# Fitting a minibinder to a Morchella acyl-CoA binding protein

The surface this binder covers on its target, the acyl-CoA binding protein of Morchella, is made of helices and adjoining loops that mix nonpolar, polar and charged side chains. The binder is a helical minibinder of 93 residues.

Target sequence: MTSAEFDAAVTAVNSFKKMPSQDDALLFYAYFKTAKFGKPTDGRPGLFDMKGRYKYDAWAKAADELSPEEAQKKYIELYESKKADYEN

Starting binder sequence: MSVEEELERRILEAARGRESGDSVKSLLYNNFDLREALRLFERLVRRYSPEDARRILRIFVDYARWAYEGDPRAAREFISRLERIYREVLRAR

All structures and binding effects here come from computation, not measurement. Each candidate mutates the reference, the best design up to that point, and is compared with it.

## 1. p.Tyr29His

Binder Tyr29, in helix 2, hydrogen-bonds to target Gln22, rests against target Ala25 and Lys55, and bonds to that lysine through its backbone. Is p.Tyr29His bad news for predicted binding?

Result: No, neither good nor bad, so the reference stays. Histidine keeps only the backbone bond, while binder Ala74 and Glu77 gain contact with target Phe48. A smaller ring may be enough here.

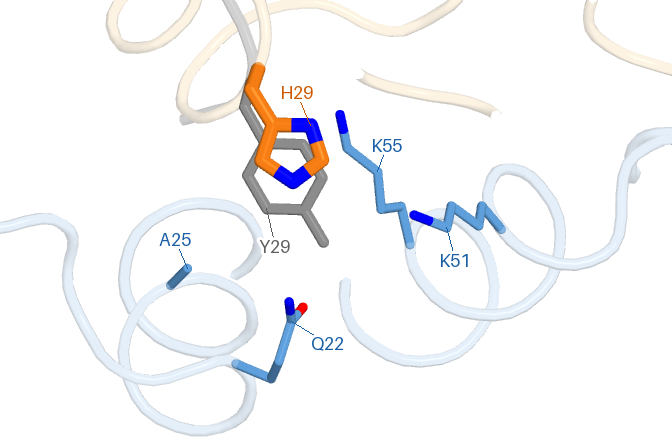
The p.Tyr29His site with target Gln22, Ala25, Lys51 and Lys55, the old side chain gray, the new one orange and target residues blue. Throughout, dashed lines are the polar contacts of just the one model drawn; the description keeps to bonds found in a majority of the models.

## 2. p.Phe32Trp + p.Arg35Tyr

Binder Phe32, in a loop, bonds through its backbone to target Lys55. Binder Arg35, in helix 3, lies against target Asp42 in a salt bridge. Is the p.Phe32Trp + p.Arg35Tyr variant predicted to bind more tightly than the reference?

Result: No, predicted binding is weaker, and both mutations are dropped. The complex cannot be modelled reliably. The bulky rings may fit poorly, but neither can be blamed alone.

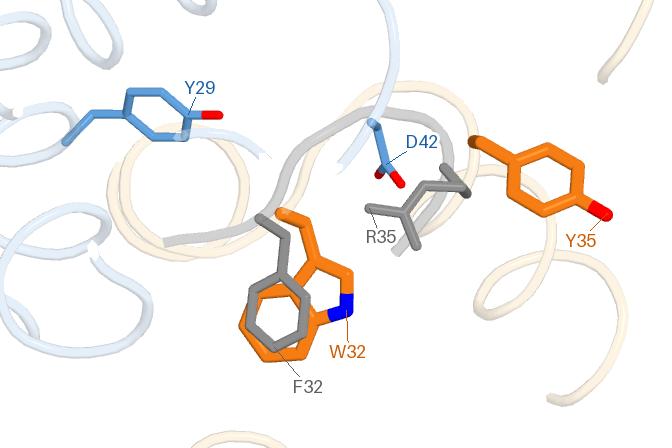
The p.Phe32Trp + p.Arg35Tyr sites with target Tyr29 and Asp42.

## 3. p.Asn30Arg

Binder Asn30, in helix 2, only grazes target Val13, Asn14, Pro20, Ala25 and Tyr29. Is complex formation favoured or disfavoured by p.Asn30Arg?

Result: Neither, in the prediction, and the reference stands. Arginine reaches target Val13, Ala25 and Phe28 and hydrogen-bonds to Asn14 and the Val13 backbone, while binder Arg35 stops lying against target Asp42. The cost of placing a charge among nonpolar groups may cancel the added contact.

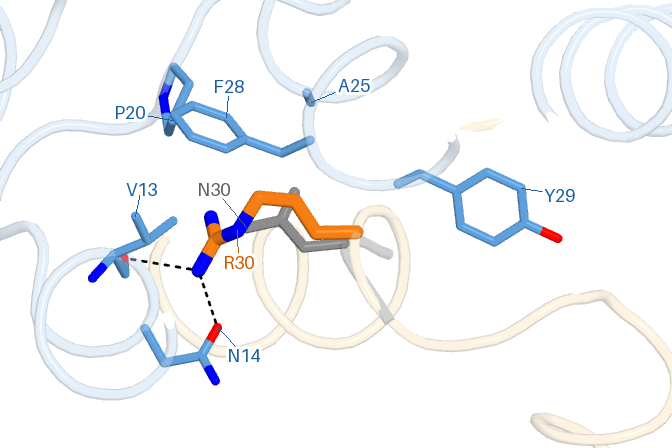
The p.Asn30Arg site with target Val13, Asn14, Pro20, Ala25, Phe28 and Tyr29.

## 4. p.Glu36Leu

Binder Glu36, in helix 3, forms a salt bridge with target Lys33. Frankly, is p.Glu36Leu bad news for binding?

Result: Yes, predicted binding suffers, and glutamate stays. No dependable arrangement of the complex emerges. Leucine cannot pair with the lysine's positive charge, which suggests that this salt bridge helps position the binder.

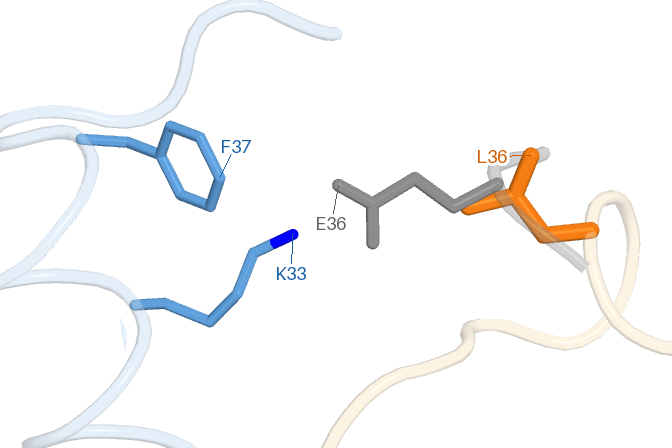
The p.Glu36Leu site with target Lys33 and Phe37.

## 5. p.Tyr29Gly

Binder Tyr29 meets target Gln22, Ala25 and Lys55. Does p.Tyr29Gly give better predicted affinity than the reference has?

Result: No, poorer predicted affinity, so tyrosine is retained. The binder's placement becomes uncertain. Since histidine is tolerated without the tyrosine's side-chain contacts, glycine may do its harm by loosening helix 2 and the backbone that bonds to target Lys55.

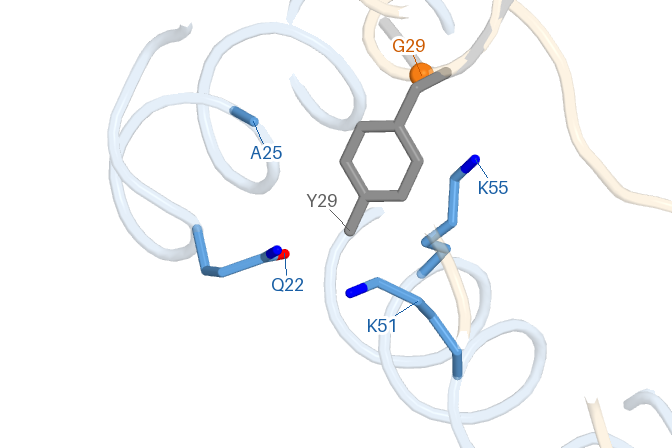
The p.Tyr29Gly site with target Gln22, Ala25, Lys51 and Lys55.

## 6. p.Asn30Met

Binder Asn30 makes only glancing contact with target Val13, Ala25 and their neighbours. May one ask whether p.Asn30Met is bad news for binding?

Result: No, it is very good news: predicted binding improves greatly, and this becomes the reference. Methionine settles against target Val13, Ala25 and Phe28. Arginine reaches the same nonpolar pocket, but methionine fills it without a charge, which probably explains the difference.

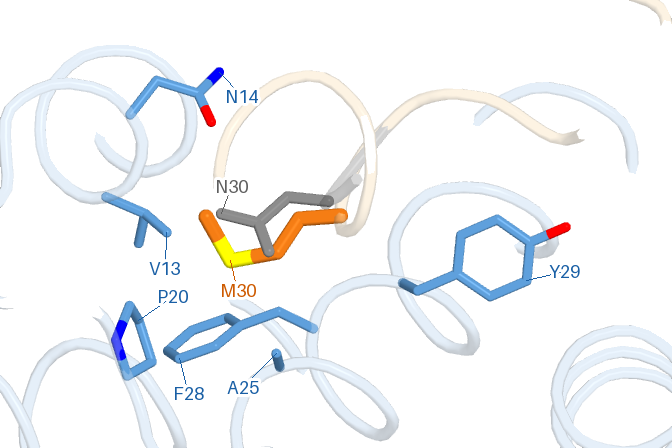
The p.Asn30Met site with target Val13, Asn14, Pro20, Ala25, Phe28 and Tyr29.

## 7. p.Tyr63Lys

Binder Tyr63, in helix 4, just brushes target Lys55. Does the p.Tyr63Lys variant bind more tightly in the model?

Result: No, modelled binding is weaker, and the mutation is discarded. The new lysine finds no lasting partner, and binder Lys25 loses contact with target Met19. A positive charge near target Lys55 may be unwelcome, or the ring may support the binder's fold.

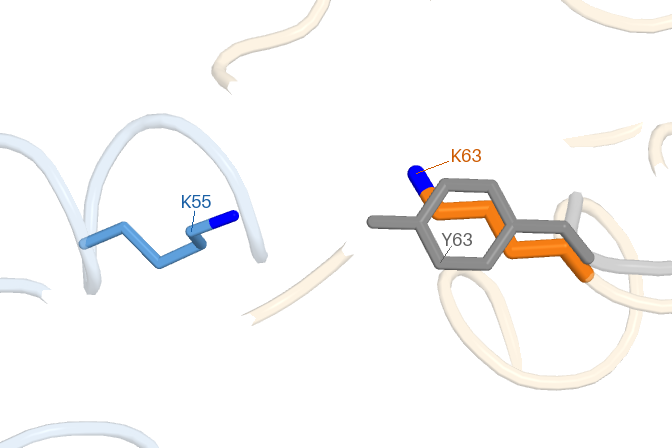
The p.Tyr63Lys site with target Lys55.

## 8. p.Asn31His

Binder Asn31, in helix 2, hydrogen-bonds to target Asn14 and sits against target Phe32. Does p.Asn31His favour or disfavour complex formation?

Result: Neither; predicted formation is essentially unaffected, and asparagine stays. Histidine still meets target Phe32 but bonds to target Tyr75 instead, apparently an even trade. Binder Glu6 gains contact with target Asn14, while binder Asp22 and Lys25 leave target Met19.

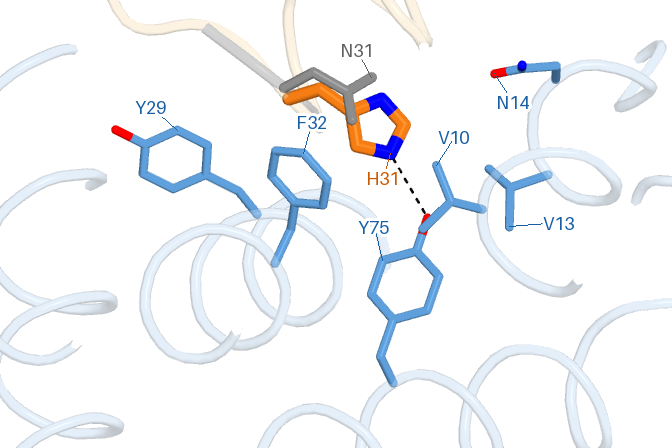
The p.Asn31His site with target Val10, Val13, Asn14, Tyr29, Phe32 and Tyr75.

## 9. p.Arg35His

Binder Arg35 pairs its charge with target Asp42. Plainly put, is p.Arg35His bad news for binding?

Result: No, the prediction is neutral, and the reference is unchanged. Histidine has no stable contact with the target, so the lost salt bridge seems to be worth little, perhaps because water competes for both charges.

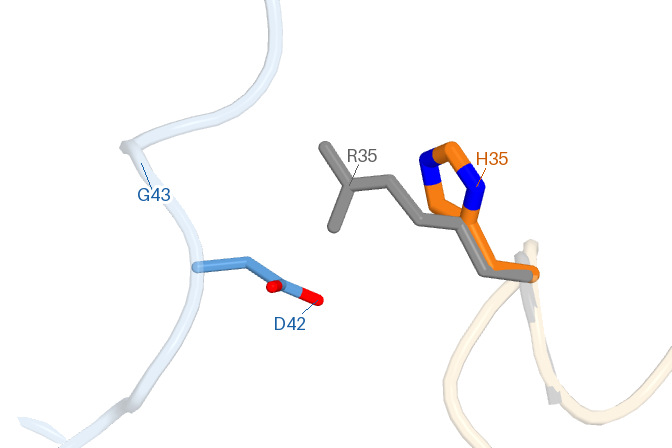
The p.Arg35His site with target Asp42 and Gly43.

## 10. p.Asp22Glu

Binder Asp22, in helix 2, leans on target Met19. Does p.Asp22Glu give better predicted affinity?

Result: No, about equal predicted affinity, so aspartate remains. Glutamate has the same charge and the same partner, and its extra carbon appears to add nothing useful.

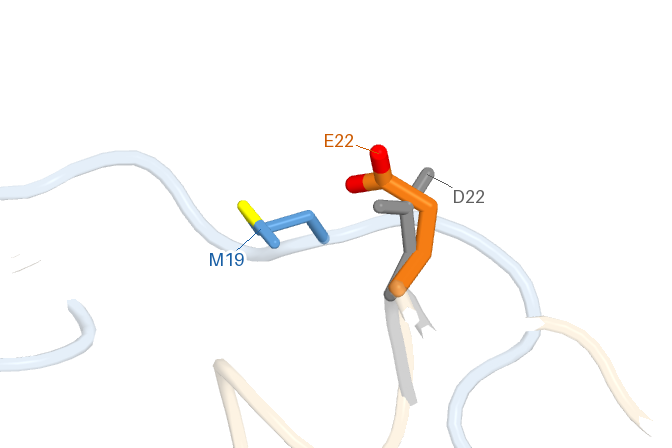
The p.Asp22Glu site with target Met19.

## 11. p.Glu6Gln + p.Leu27Gln

Binder Glu6, in helix 1, has no regular partner on the target, while binder Leu27, in helix 2, lies against target Asn14. Would p.Glu6Gln + p.Leu27Gln be bad news for binding?

Result: No, good news: predicted binding improves, and both mutations enter the reference. Binder Gln6 hydrogen-bonds to target Thr11, and binder Gln27 keeps the contact with target Asn14. Neutral amides plausibly suit this polar stretch, though their separate contributions are unknown.

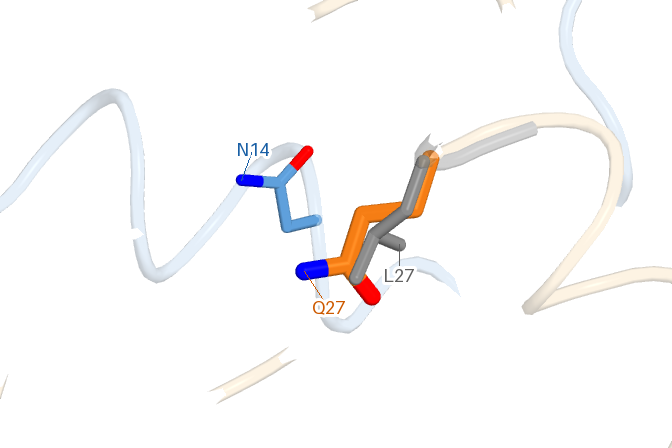
The p.Leu27Gln site with target Asn14.

## 12. p.Met30Asn + p.Ser80Ala

Binder Met30 nestles among target Val13, Pro20, Ala25 and Phe28. Binder Ser80, in helix 5, has no consistent target contact. Is the p.Met30Asn + p.Ser80Ala variant expected to bind more tightly?

Result: No, predicted binding is far weaker, and neither mutation is kept. Binder Asn30 bonds to target Asn14 but gives up the nonpolar contacts. Binder Ala80 gains no partner, and binder Arg10 comes to rest on target Asn14. Because candidate 6 isolates the opposite change at position 30, losing methionine is the likely cause.

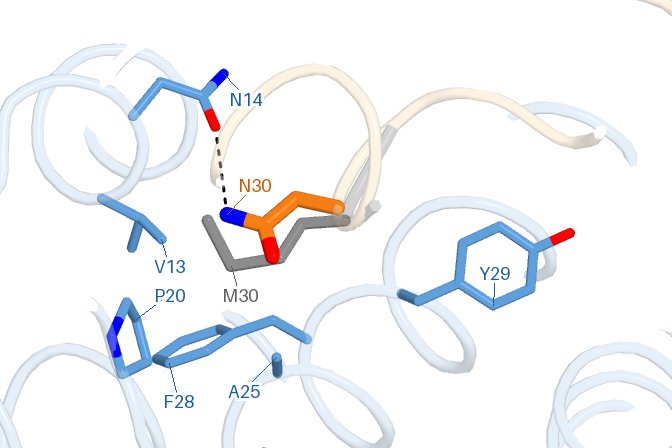
The p.Met30Asn site with target Val13, Asn14, Pro20, Ala25, Phe28 and Tyr29.

## 13. p.Ser23Gln

Binder Ser23, in helix 2, makes no persistent contact with the target. Is complex formation favoured or disfavoured by p.Ser23Gln?

Result: Favoured in the prediction, making this the new reference. Glutamine lies against target Ser15 and hydrogen-bonds to the backbone of Ser15 and Phe16. Its length probably bridges a gap that serine cannot. The gain comes even though binder Gln6 loses its bond to target Thr11.

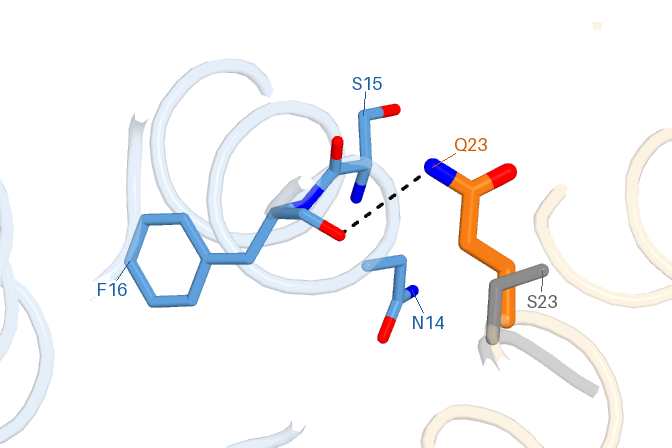
The p.Ser23Gln site with target Asn14, Ser15 and Phe16.

## 14. p.Trp66Ile

Binder Trp66, in helix 4, rests on target Met19. Honestly, is p.Trp66Ile bad news for binding?

Result: No, predicted binding is about the same, and tryptophan stays. Binder Ile66 holds no target contact, and binder Asp22 and Lys25 also leave target Met19. Covering that loop methionine appears to contribute little.

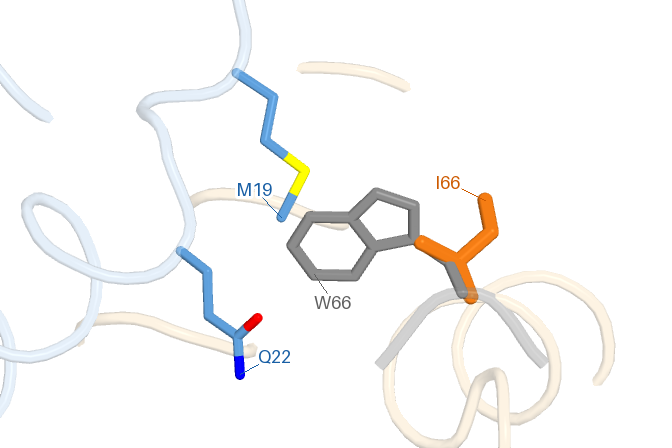
The p.Trp66Ile site with target Met19 and Gln22.

## 15. p.Arg10Glu

Binder Arg10, in helix 1, lies along target Asn14, hydrogen-bonding to its backbone and to target Ser15. Does p.Arg10Glu give better predicted affinity?

Result: No, about equal predicted affinity, so the reference stands. Glutamate loses these contacts, and packing lapses between binder Gln23 and target Ser15 and between binder Met30 and target Pro20. New bonds may compensate: binder Gln27 to the target Asn14 backbone, and binder Asp71 to the target Met50 backbone.

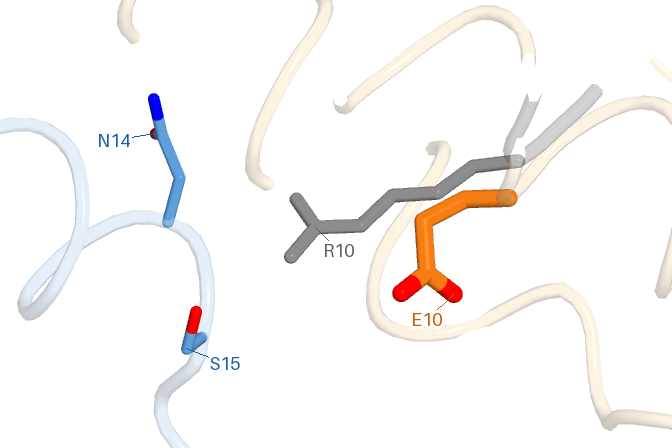
The p.Arg10Glu site with target Asn14 and Ser15.

## 16. p.Arg35Leu

Binder Arg35 lies against target Asp42 and forms a salt bridge with it. Might p.Arg35Leu be bad news for binding?

Result: No, neither good nor bad in the prediction, and arginine remains. Leucine does not engage the target, while binder Tyr29 gains contact with target Lys51 and binder Glu77 with target Phe48. As with histidine, the salt bridge looks dispensable.

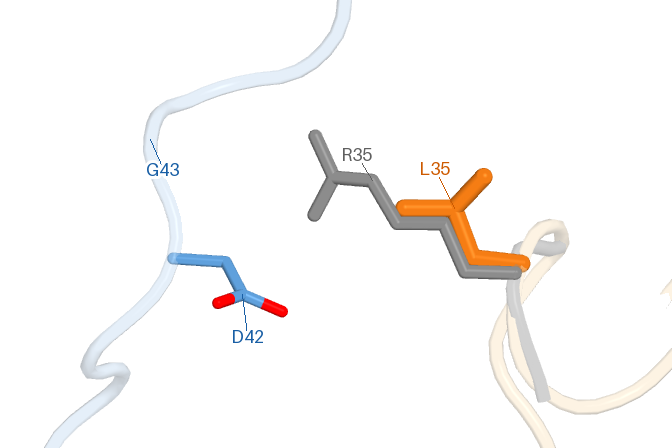
The p.Arg35Leu site with target Asp42 and Gly43.

## 17. p.Ile11Ala

Binder Ile11, in helix 1, has no sustained contact with the target. Is the p.Ile11Ala variant predicted to bind more tightly?

Result: Yes, predicted binding is tighter, and this becomes the reference. Alanine has no target partner either, but binder Gln6 regains its bond to target Thr11, and binder Trp66 meets target Gln22 through packing and a backbone hydrogen bond. The effect seems indirect, perhaps a resettling of the binder's helices around a smaller side chain.

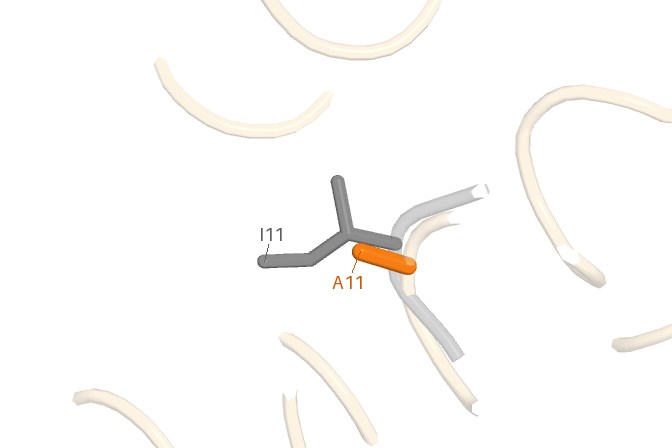
The p.Ile11Ala site, with no target residue close enough to draw.

## 18. p.Leu28Tyr

Binder Leu28, in helix 2, only skims target Lys55. Does p.Leu28Tyr favour or disfavour complex formation?

Result: It is strongly disfavoured in the prediction, and leucine stays. Tyrosine also skims target Lys55, and binder Arg10 stops lying against target Asn14. These contacts do not explain so large a loss; the ring may crowd the binder's own structure.

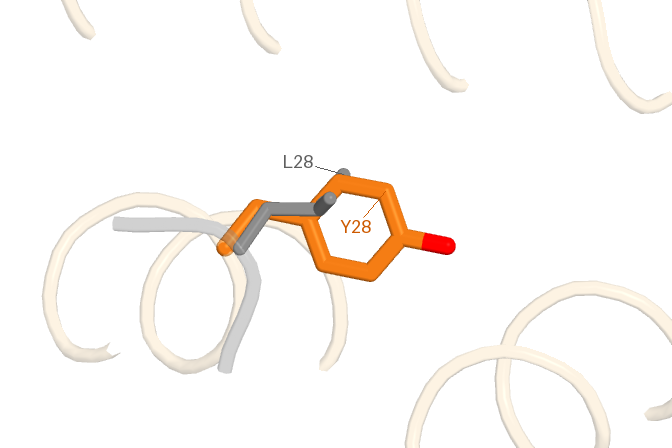
The p.Leu28Tyr site, with no target residue close enough to draw.

## 19. p.Arg35Lys

Binder Arg35 is salt-bridged to target Asp42. In plain terms, is p.Arg35Lys bad news for binding?

Result: No, the predicted effect is neutral, and the reference holds. Lysine keeps the charge but scarcely reaches target Asp42, again suggesting that this pairing matters little.

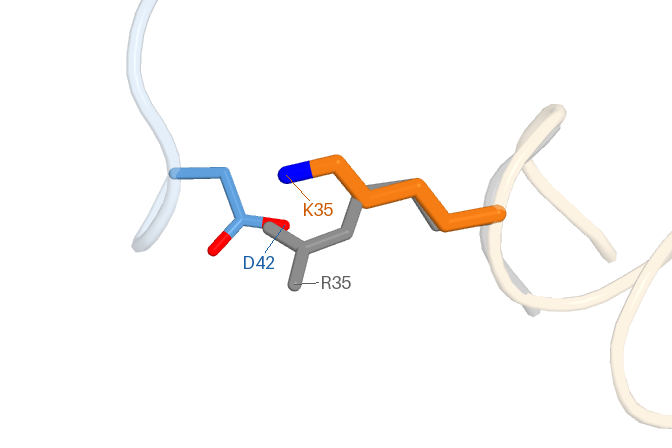
The p.Arg35Lys site with target Asp42.

## The best design

Candidate 17 is the best overall, carrying p.Glu6Gln + p.Ile11Ala + p.Ser23Gln + p.Leu27Gln + p.Asn30Met. It is predicted to bind far better than the starting design, with a confidently modelled interface.

Final binder sequence: MSVEEQLERRALEAARGRESGDQVKSQLYMNFDLREALRLFERLVRRYSPEDARRILRIFVDYARWAYEGDPRAAREFISRLERIYREVLRAR

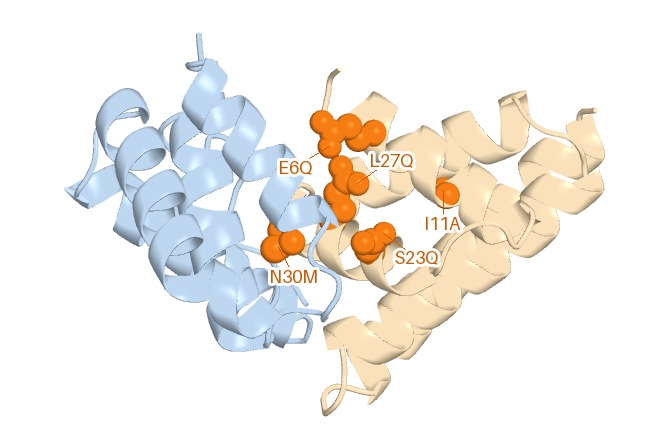
The whole final complex, with the target pale blue, the binder pale orange and side chains that differ from the start as orange spheres.

## What does this target want from a binder?

Above all, the predictions favour a long, uncharged, nonpolar side chain at binder position 30, where methionine fills the pocket of target Val13, Pro20, Ala25 and Phe28. Along the neighbouring polar stretch they favour neutral amides: binder Gln23 for the backbone of target Ser15 and Phe16, and binder Gln6 and Gln27, tested only together, for target Thr11 and Asn14. Away from the interface, they prefer alanine to isoleucine at binder position 11.

They also favour keeping the negative charge of binder Glu36 opposite target Lys33, and a ring such as tyrosine or histidine at binder position 29, whose backbone bonds to target Lys55. Binder positions 10, 22, 31, 35 and 66 touch the target but tolerate the single mutations tried, so a visible contact need not be an important one.

The predictions argue against asparagine or arginine in place of binder Met30, and against binder Gly29, Leu36, Lys63, the Trp32 and Tyr35 combination, and especially Tyr28. Even residues that hardly reach the target can matter, probably by holding the binder in shape.